Designing a nanobody against a GIY-YIG domain-containing protein from unclassified Chloroflexota

Target sequence: MTFYIYILLCADETYYTGLTSDLTRRLREHTSGKDHRAFTYSRRPVKLVWFEEIGDKETARLREKQVKNMRREKKEALAQNGKDSLEDALKSLDKGQRFKESRGNSG

Starting nanobody, numbered sequentially along the chain: QVQLVESGGGLVQPGGSLRLSCAASGFTFSIFGMGWFRQDPGKEREFVAALDSNGRSAAYADSVKGRFTISRDNAKNTLYLQMNNPKPEDTAVYYCARGKGNAPYIPREYFAYWGQGTQVTVSS

A model of the two together, with the target as the first chain:
Amino acid sequence: MTFYIYILLCADETYYTGLTSDLTRRLREHTSGKDHRAFTYSRRPVKLVWFEEIGDKETARLREKQVKNMRREKKEALAQNGKDSLEDALKSLDKGQRFKESRGNSG
Amino acid sequence: QVQLVESGGGLVQPGGSLRLSCAASGFTFSIFGMGWFRQDPGKEREFVAALDSNGRSAAYADSVKGRFTISRDNAKNTLYLQMNNPKPEDTAVYYCARGKGNAPYIPREYFAYWGQGTQVTVSS
């Protein structure tokens, strides 16, 4: 089972860290505005700026905590190489290939 | 399943050039960072170059800066290493590797999948 830790850059320039087993679905949820209670809802548009694939749920949860607790400067360093827009990232993920469905999610 | 197949290795003279290719399949190539490593017999794999998922940000080992260029063609699912002005110390088996995310990581533990390698020999 594969998990993804990811960082979004929000419109107010805050960073959001999430964990999911289905990166494509979760990115669409952040973009669509279907979840009015999500941290990112009022901070749209959002941009996927970094992600990391992890094959184990316990390791992924530990890694999510590490990334969430990073100082802003370190999150900026991670993001420096992943400045694709969320829409471009979704298009790339939808080109006939998807992340695996067996991934949990916590935003 | 993830597959990485290196090609283009062989014998090259010092001052010449060689281009390595890595054909990728079994994953969405365009969203992952990629890298090249090399290995001498009896030694650990050594970082050579890494490139982010969109081909815009690269990192190089100091020993190859200015001589080697990493690039990718996301439409062809292929990673490249252009080796200009190779030296005898560049002789090694070269490996293509897929990172765990979109960034160009340097330490080898951040690379999840590896090719079988292609031999490069620089004659003296």

All structures were predicted, and every effect on binding was inferred from their computed interface scores, not measured.

1. The first round tried N102L/Y113H in the binder's CDR3. N102 had packed against target W50 and F51 and hydrogen-bonded to the F51 backbone, while Y113 grazed target E53. Predicted affinity was essentially unchanged, and the starting design remained the current lead. In a different pose, L102 lay against target L48, V49 and F51, and H113 hydrogen-bonded to E53. The new contacts may have offset the lost ones.

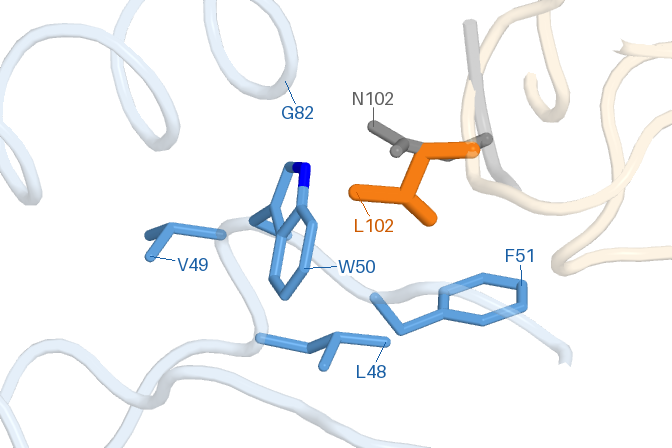
N102L near target L48, V49, W50 and F51, with the old binder laid onto the new pose (in close-ups, the old side chain is gray, the new one orange and the target blue). Here and below, any dashes link polar atoms that lie close in one sampled model; only those that persist from model to model count as bonds in the text.

2. F27Y/F32L altered two aromatic residues in CDR1. F27 had only brushed target Q97, whereas F32 rested on target F51 and E53. The variant was inferior by the score and was dropped. It had no reliable pose. Leucine may have been a poor substitute for the flat ring, though either edit could have been responsible.

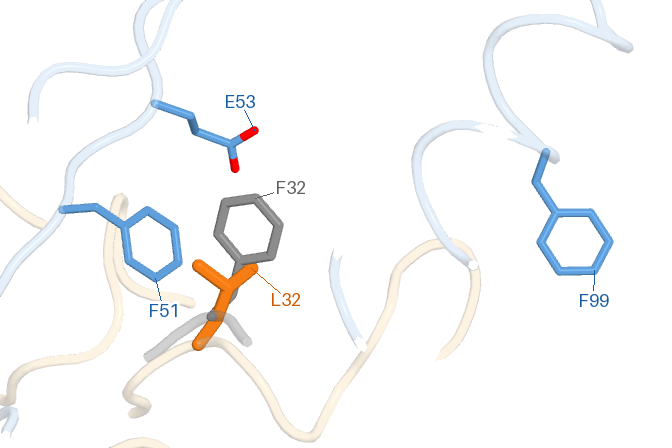
F32L beside target F51, E53 and F99.

3. I31R/F32H replaced neighboring CDR1 residues, with I31 touching target F51 and L93, and F32 touching F51 and E53. The result was expected to be a weaker binder and was set aside. No dependable pose emerged. Both edits brought polar groups to a largely hydrophobic patch, which plausibly disfavored burying it.

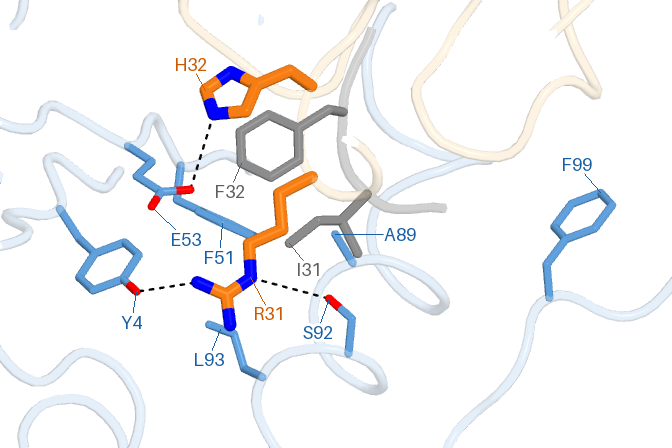
I31R/F32H among target F51, E53, A89, S92 and L93.

4. N102E exchanged an amide for an acid at the CDR3 residue that met target W50 and F51. Predicted affinity decreased, so the current lead stayed. The binder could not be placed with confidence. Glutamate is longer, charged and unable to donate a side-chain hydrogen bond, any of which might have hurt here.

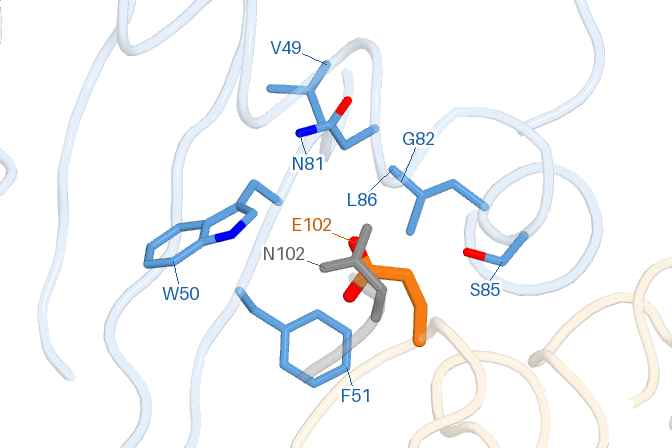
N102E near target W50, F51, G82 and L86.

5. P107E changed a CDR3 proline with no stable contact to the target. The score was about level, and the edit was not kept. E107 made no lasting contact either, but the pose shifted, separating binder T28 from its packing on target Q97 and binder Y105 from target W50. Those contacts appeared dispensable in the shifted pose.

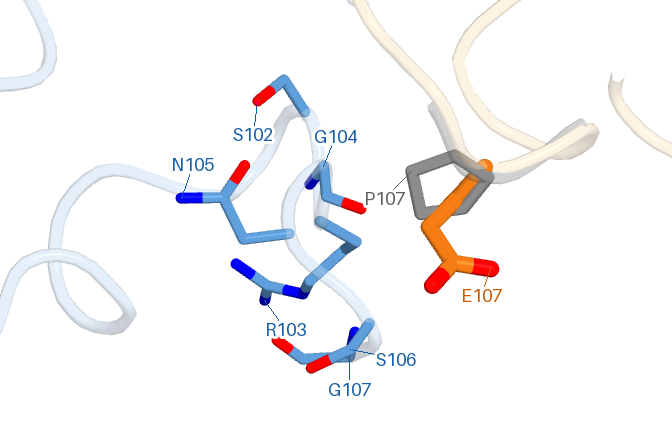
P107E with target residues S102 to G107, the old binder laid onto the new pose.

6. F32V put a small, branched side chain in place of the CDR1 ring lying on target F51 and E53. This design was inferior by the score and was discarded. Its pose was uncertain. Because the edit came alone, it implicated position 32 directly, and valine probably could not cover the surface that phenylalanine had.

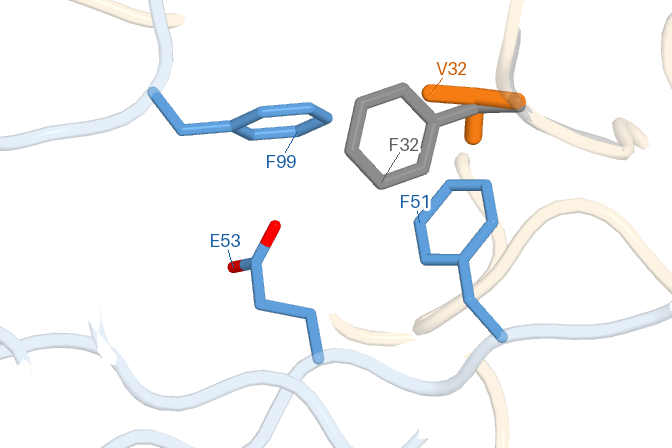
F32V near target F51, E53 and F99, with the variant laid onto the earlier pose.

7. I31P/Y105D paired a CDR1 edit with one in CDR3. I31 had contacted target F51 and L93, and Y105 had both packed against and hydrogen-bonded to target W50. Predicted affinity increased, and this became the current lead. P31 sat against target F51, A89 and F99, while D105 had no persistent partner. Binder T28 lost its packing on target Q97, and binder S57 and P104 lost contacts with target N81. Proline may have stiffened CDR1 while keeping the contact nonpolar, but neither edit was tested alone.

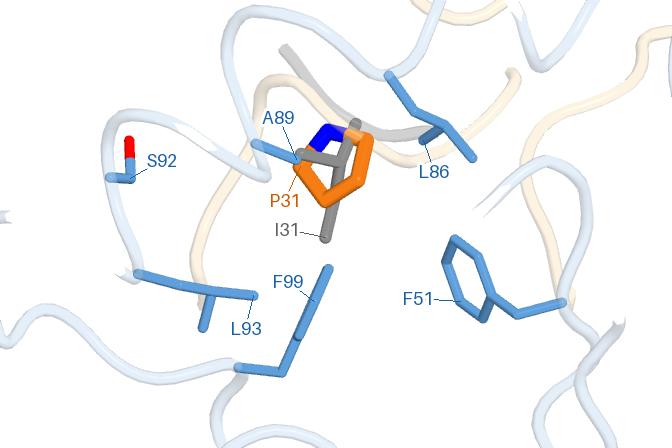
I31P among target F51, A89, L93 and F99.

8. P107E/Y110N changed two CDR3 residues, neither in regular contact with the target. The pair was superior by the score and was carried forward. The new side chains also stayed clear of the target, although binder P104 regained its packing on target N81. An indirect effect on loop shape was possible, but the contacts did not settle the cause. P107E alone had been neutral in round 5, on a different background.

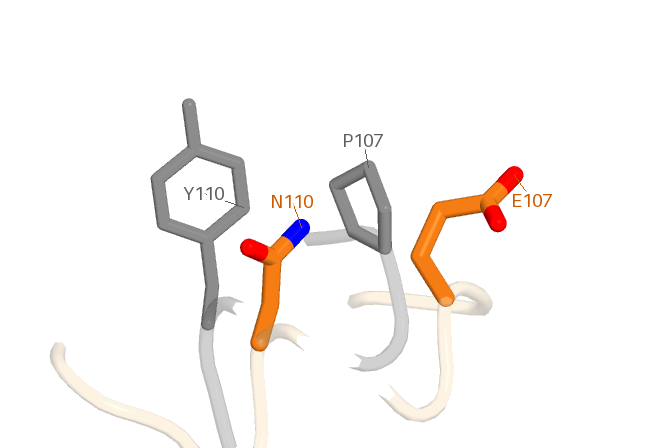
P107E/Y110N, with no target residue near enough to be drawn.

9. T28D/N102L came next. In CDR1, T28 now lay against target R98 and F99 and hydrogen-bonded to their backbone. N102 packed on target W50, F51 and L86 and bonded to the F51 backbone. The variant was expected to be a much weaker binder and was not retained. No credible pose was found. Both edits removed side-chain hydrogen-bond donors, a possible cause that could not be assigned to either one.

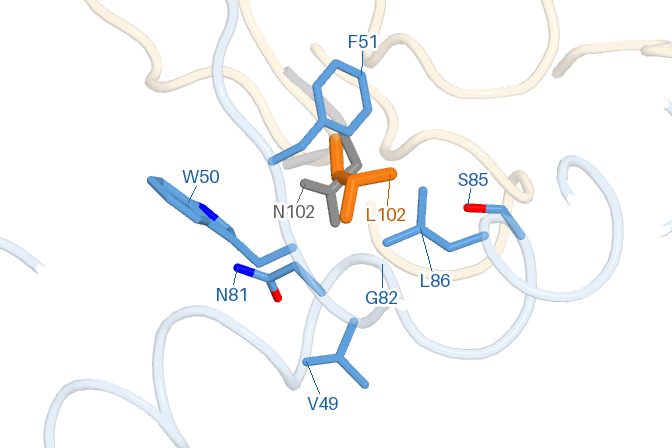
N102L near target W50, F51 and L86, with the variant laid onto the earlier pose.

10. F27Y/N102M edited F27, which skimmed target E101 and S102, and binder N102, still engaged with target W50, F51 and L86. Predicted affinity fell, leaving the current lead in place. Y27 held no contact, while M102 spread across target F51, G82, S85, L86 and A89 in a shifted pose. Binder P31 moved from target F51 to S92, binder S53 lost a hydrogen bond to target S85, and binder P104 left target N81. Broader packing by methionine apparently did not make up for what was lost.

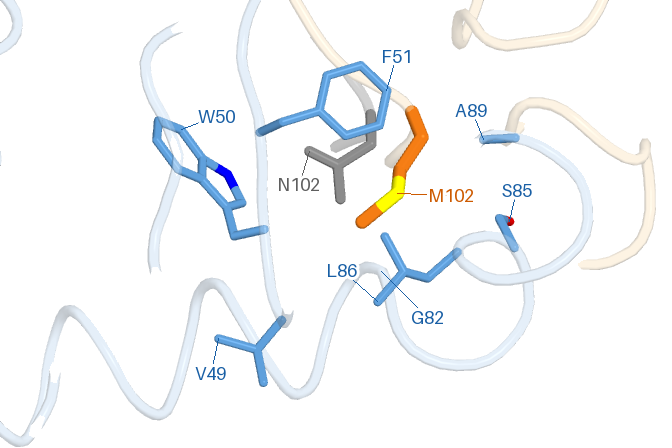
N102M among target F51, G82, S85, L86 and A89.

11. R56T shortened a CDR2 arginine that formed a salt bridge with target D84. Predicted affinity hardly moved, and the edit was not adopted. T56 had no consistent contact with the target. The bridge probably contributed little, as is common when water competes for both charges.

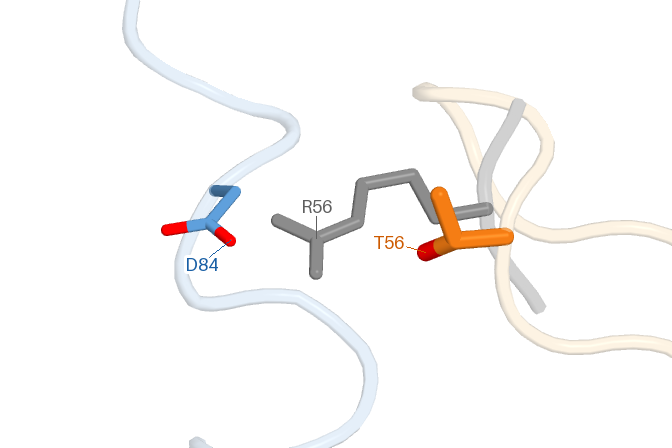
R56T opposite target D84.

12. D52L/G101A changed two residues that touched the target only lightly: D52 in CDR2 near target N81 and G82, and G101 in CDR3 near target F51 and E52. The design was far inferior by the score and was rejected. It gave no trustworthy pose. Glycine may have allowed a close approach or an unusual backbone turn, or D52 may have supported its own loop.

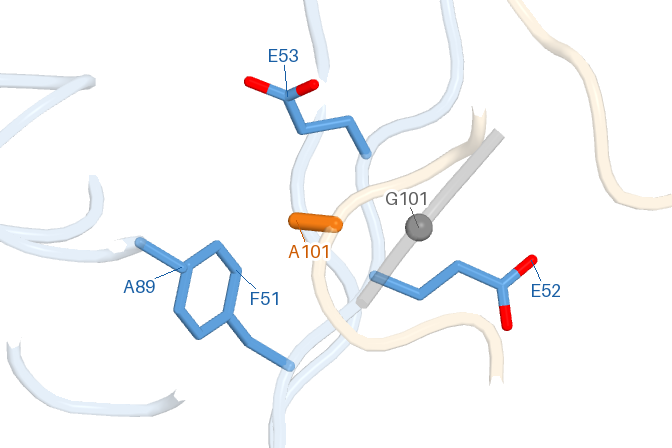
G101A beside target F51, E52 and E53.

13. K100G removed a CDR3 side chain that packed against target E52 and formed a salt bridge with it. The K100 backbone also hydrogen-bonded to the backbone of target E53. Predicted affinity increased greatly, making this the current lead. G100 kept the backbone bond as the pose shifted. Binder S30 gained a hydrogen bond to target S92, binder P31 packed on that serine, and binder N102 bonded to the backbone of target G82. P31 and F32 left target F51, and N102 left target W50. Glycine's small size and flexibility probably let the loops settle against the target's helical surface, outweighing the lost salt bridge.

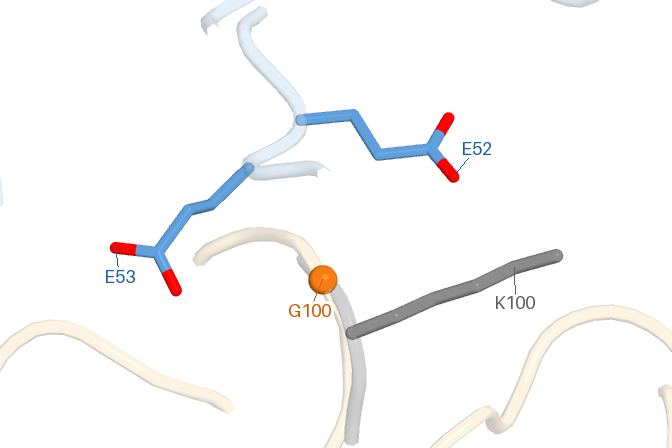
K100G next to target E52 and E53.

14. N102L was tried alone. By now N102 packed against target F51, L86 and A89 and hydrogen-bonded to target S85 and the G82 backbone. The edit was expected to make a much weaker binder and was left out. The pose became unreliable. Leucine resembles asparagine in size but cannot make those side-chain bonds, which likely anchored this pose. Its tolerance in round 1 had involved another pose and a second edit.

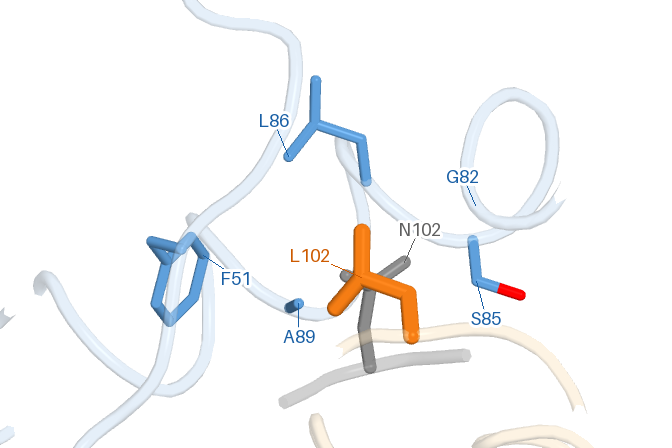
N102L among target F51, G82, S85, L86 and A89.

15. N102Q/Y113W lengthened the amide that bonded to target G82 and S85 and enlarged a CDR3 ring that grazed target G55. By the score it was far inferior, so the current lead was kept. Q102 retained only packing on target L86, and W113 brushed target E53. The extra methylene may have put the amide out of register with its partners, although a cost from W113 could not be excluded.

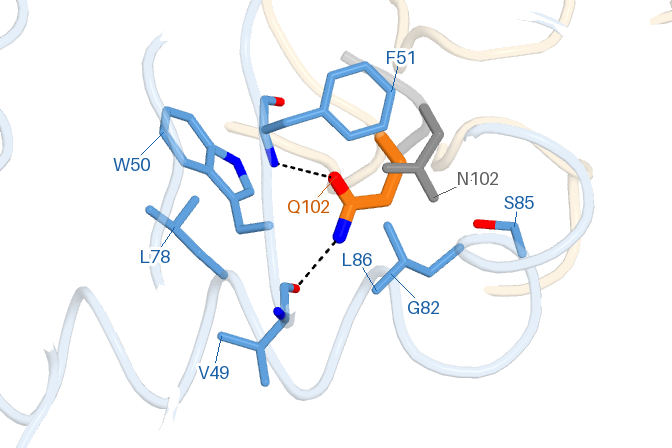
N102Q near target F51, G82, S85 and L86.

16. F32Y/S53D added a hydroxyl to the CDR1 ring resting on target E53 and a charge to a CDR2 serine at the fringe of target S85 and A89. Predicted affinity dropped sharply, and neither edit was kept. No pose could be assigned confidently. Either the hydroxyl or the carboxylate may have been crowded or poorly solvated at the interface.

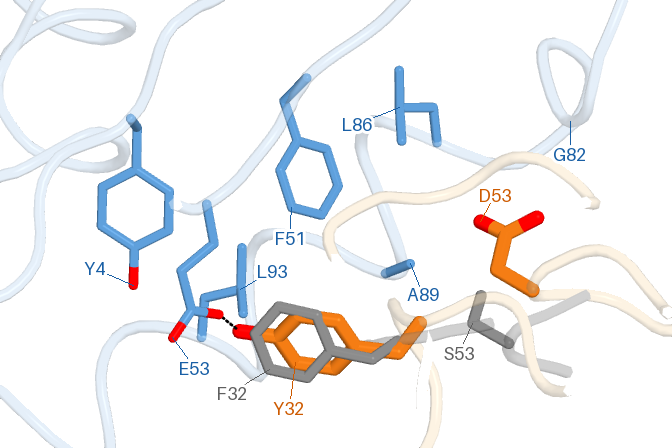
F32Y/S53D with target F51, E53, L86 and A89.

17. G101D/N102Y enlarged adjacent CDR3 residues. G101 had lain lightly against target F51 and E52, and N102 had occupied the site lined by target F51, G82, S85, L86 and A89. The variant was expected to bind far more weakly and was abandoned. It lacked a convincing pose. Aspartate could have been repelled by target E52 or simply been too large, and tyrosine may have overfilled the asparagine's site.

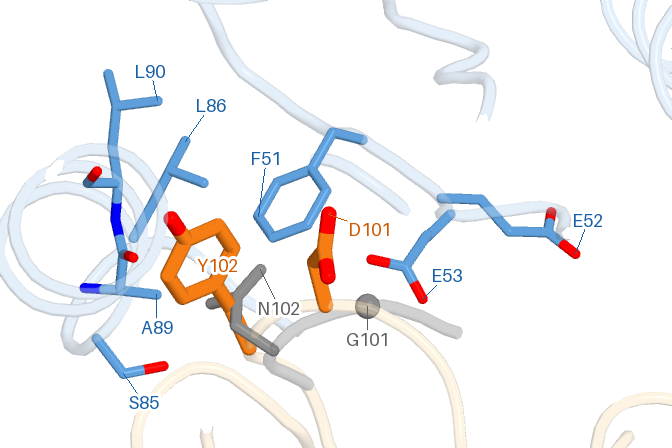
G101D/N102Y near target F51, E52, S85 and L86, with the variant laid onto the earlier pose.

The best design came from round 13 and carried I31P/K100G/Y105D/P107E/Y110N. It was far superior to the start by the score, and its interface was predicted with confidence.

Final sequence: QVQLVESGGGLVQPGGSLRLSCAASGFTFSPFGMGWFRQDPGKEREFVAALDSNGRSAAYADSVKGRFTISRDNAKNTLYLQMNNPKPEDTAVYYCARGGGNAPDIERENFAYWGQGTQVTVSS

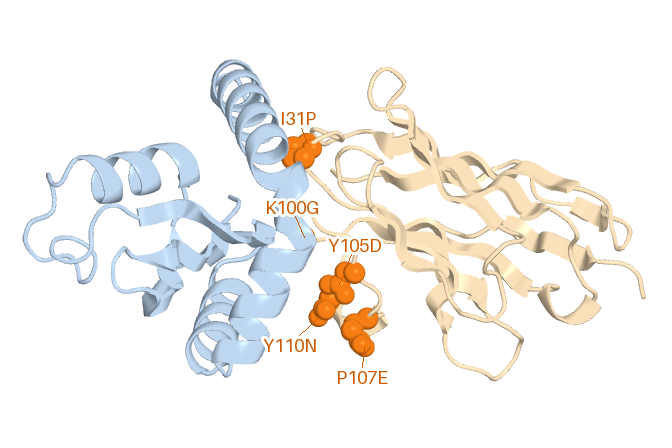
The final complex, with the target pale blue, the binder pale orange and the side chains that differ from the start shown as orange spheres.

The predictions favored a binder spanning the target's strand residues F51 and E53 and its helical surface from N81 to L93. In CDR3, they favored glycine at 100, with its backbone bonded to target E53, and asparagine at 102, packing on target F51, L86 and A89 while bonding to G82 and S85. Binder R98 supplied a salt bridge to target E53, and binder A103 and P104 covered target N81. In CDR1, the preferred arrangement had S30 bonded to target S92, a compact nonpolar P31 against target A89, S92 and L93, and phenylalanine at 32 on target E53. From CDR2, N54 rested on target S85.

The predictions argued against replacing binder F32 or, in the final pose, N102. Side chains at 101 also looked unfavorable, though they were tested only alongside other edits. Salt bridges to target E52 and D84 were expendable, and close backbone fit with well-placed hydrogen bonds appeared to matter more than added bulk or charge.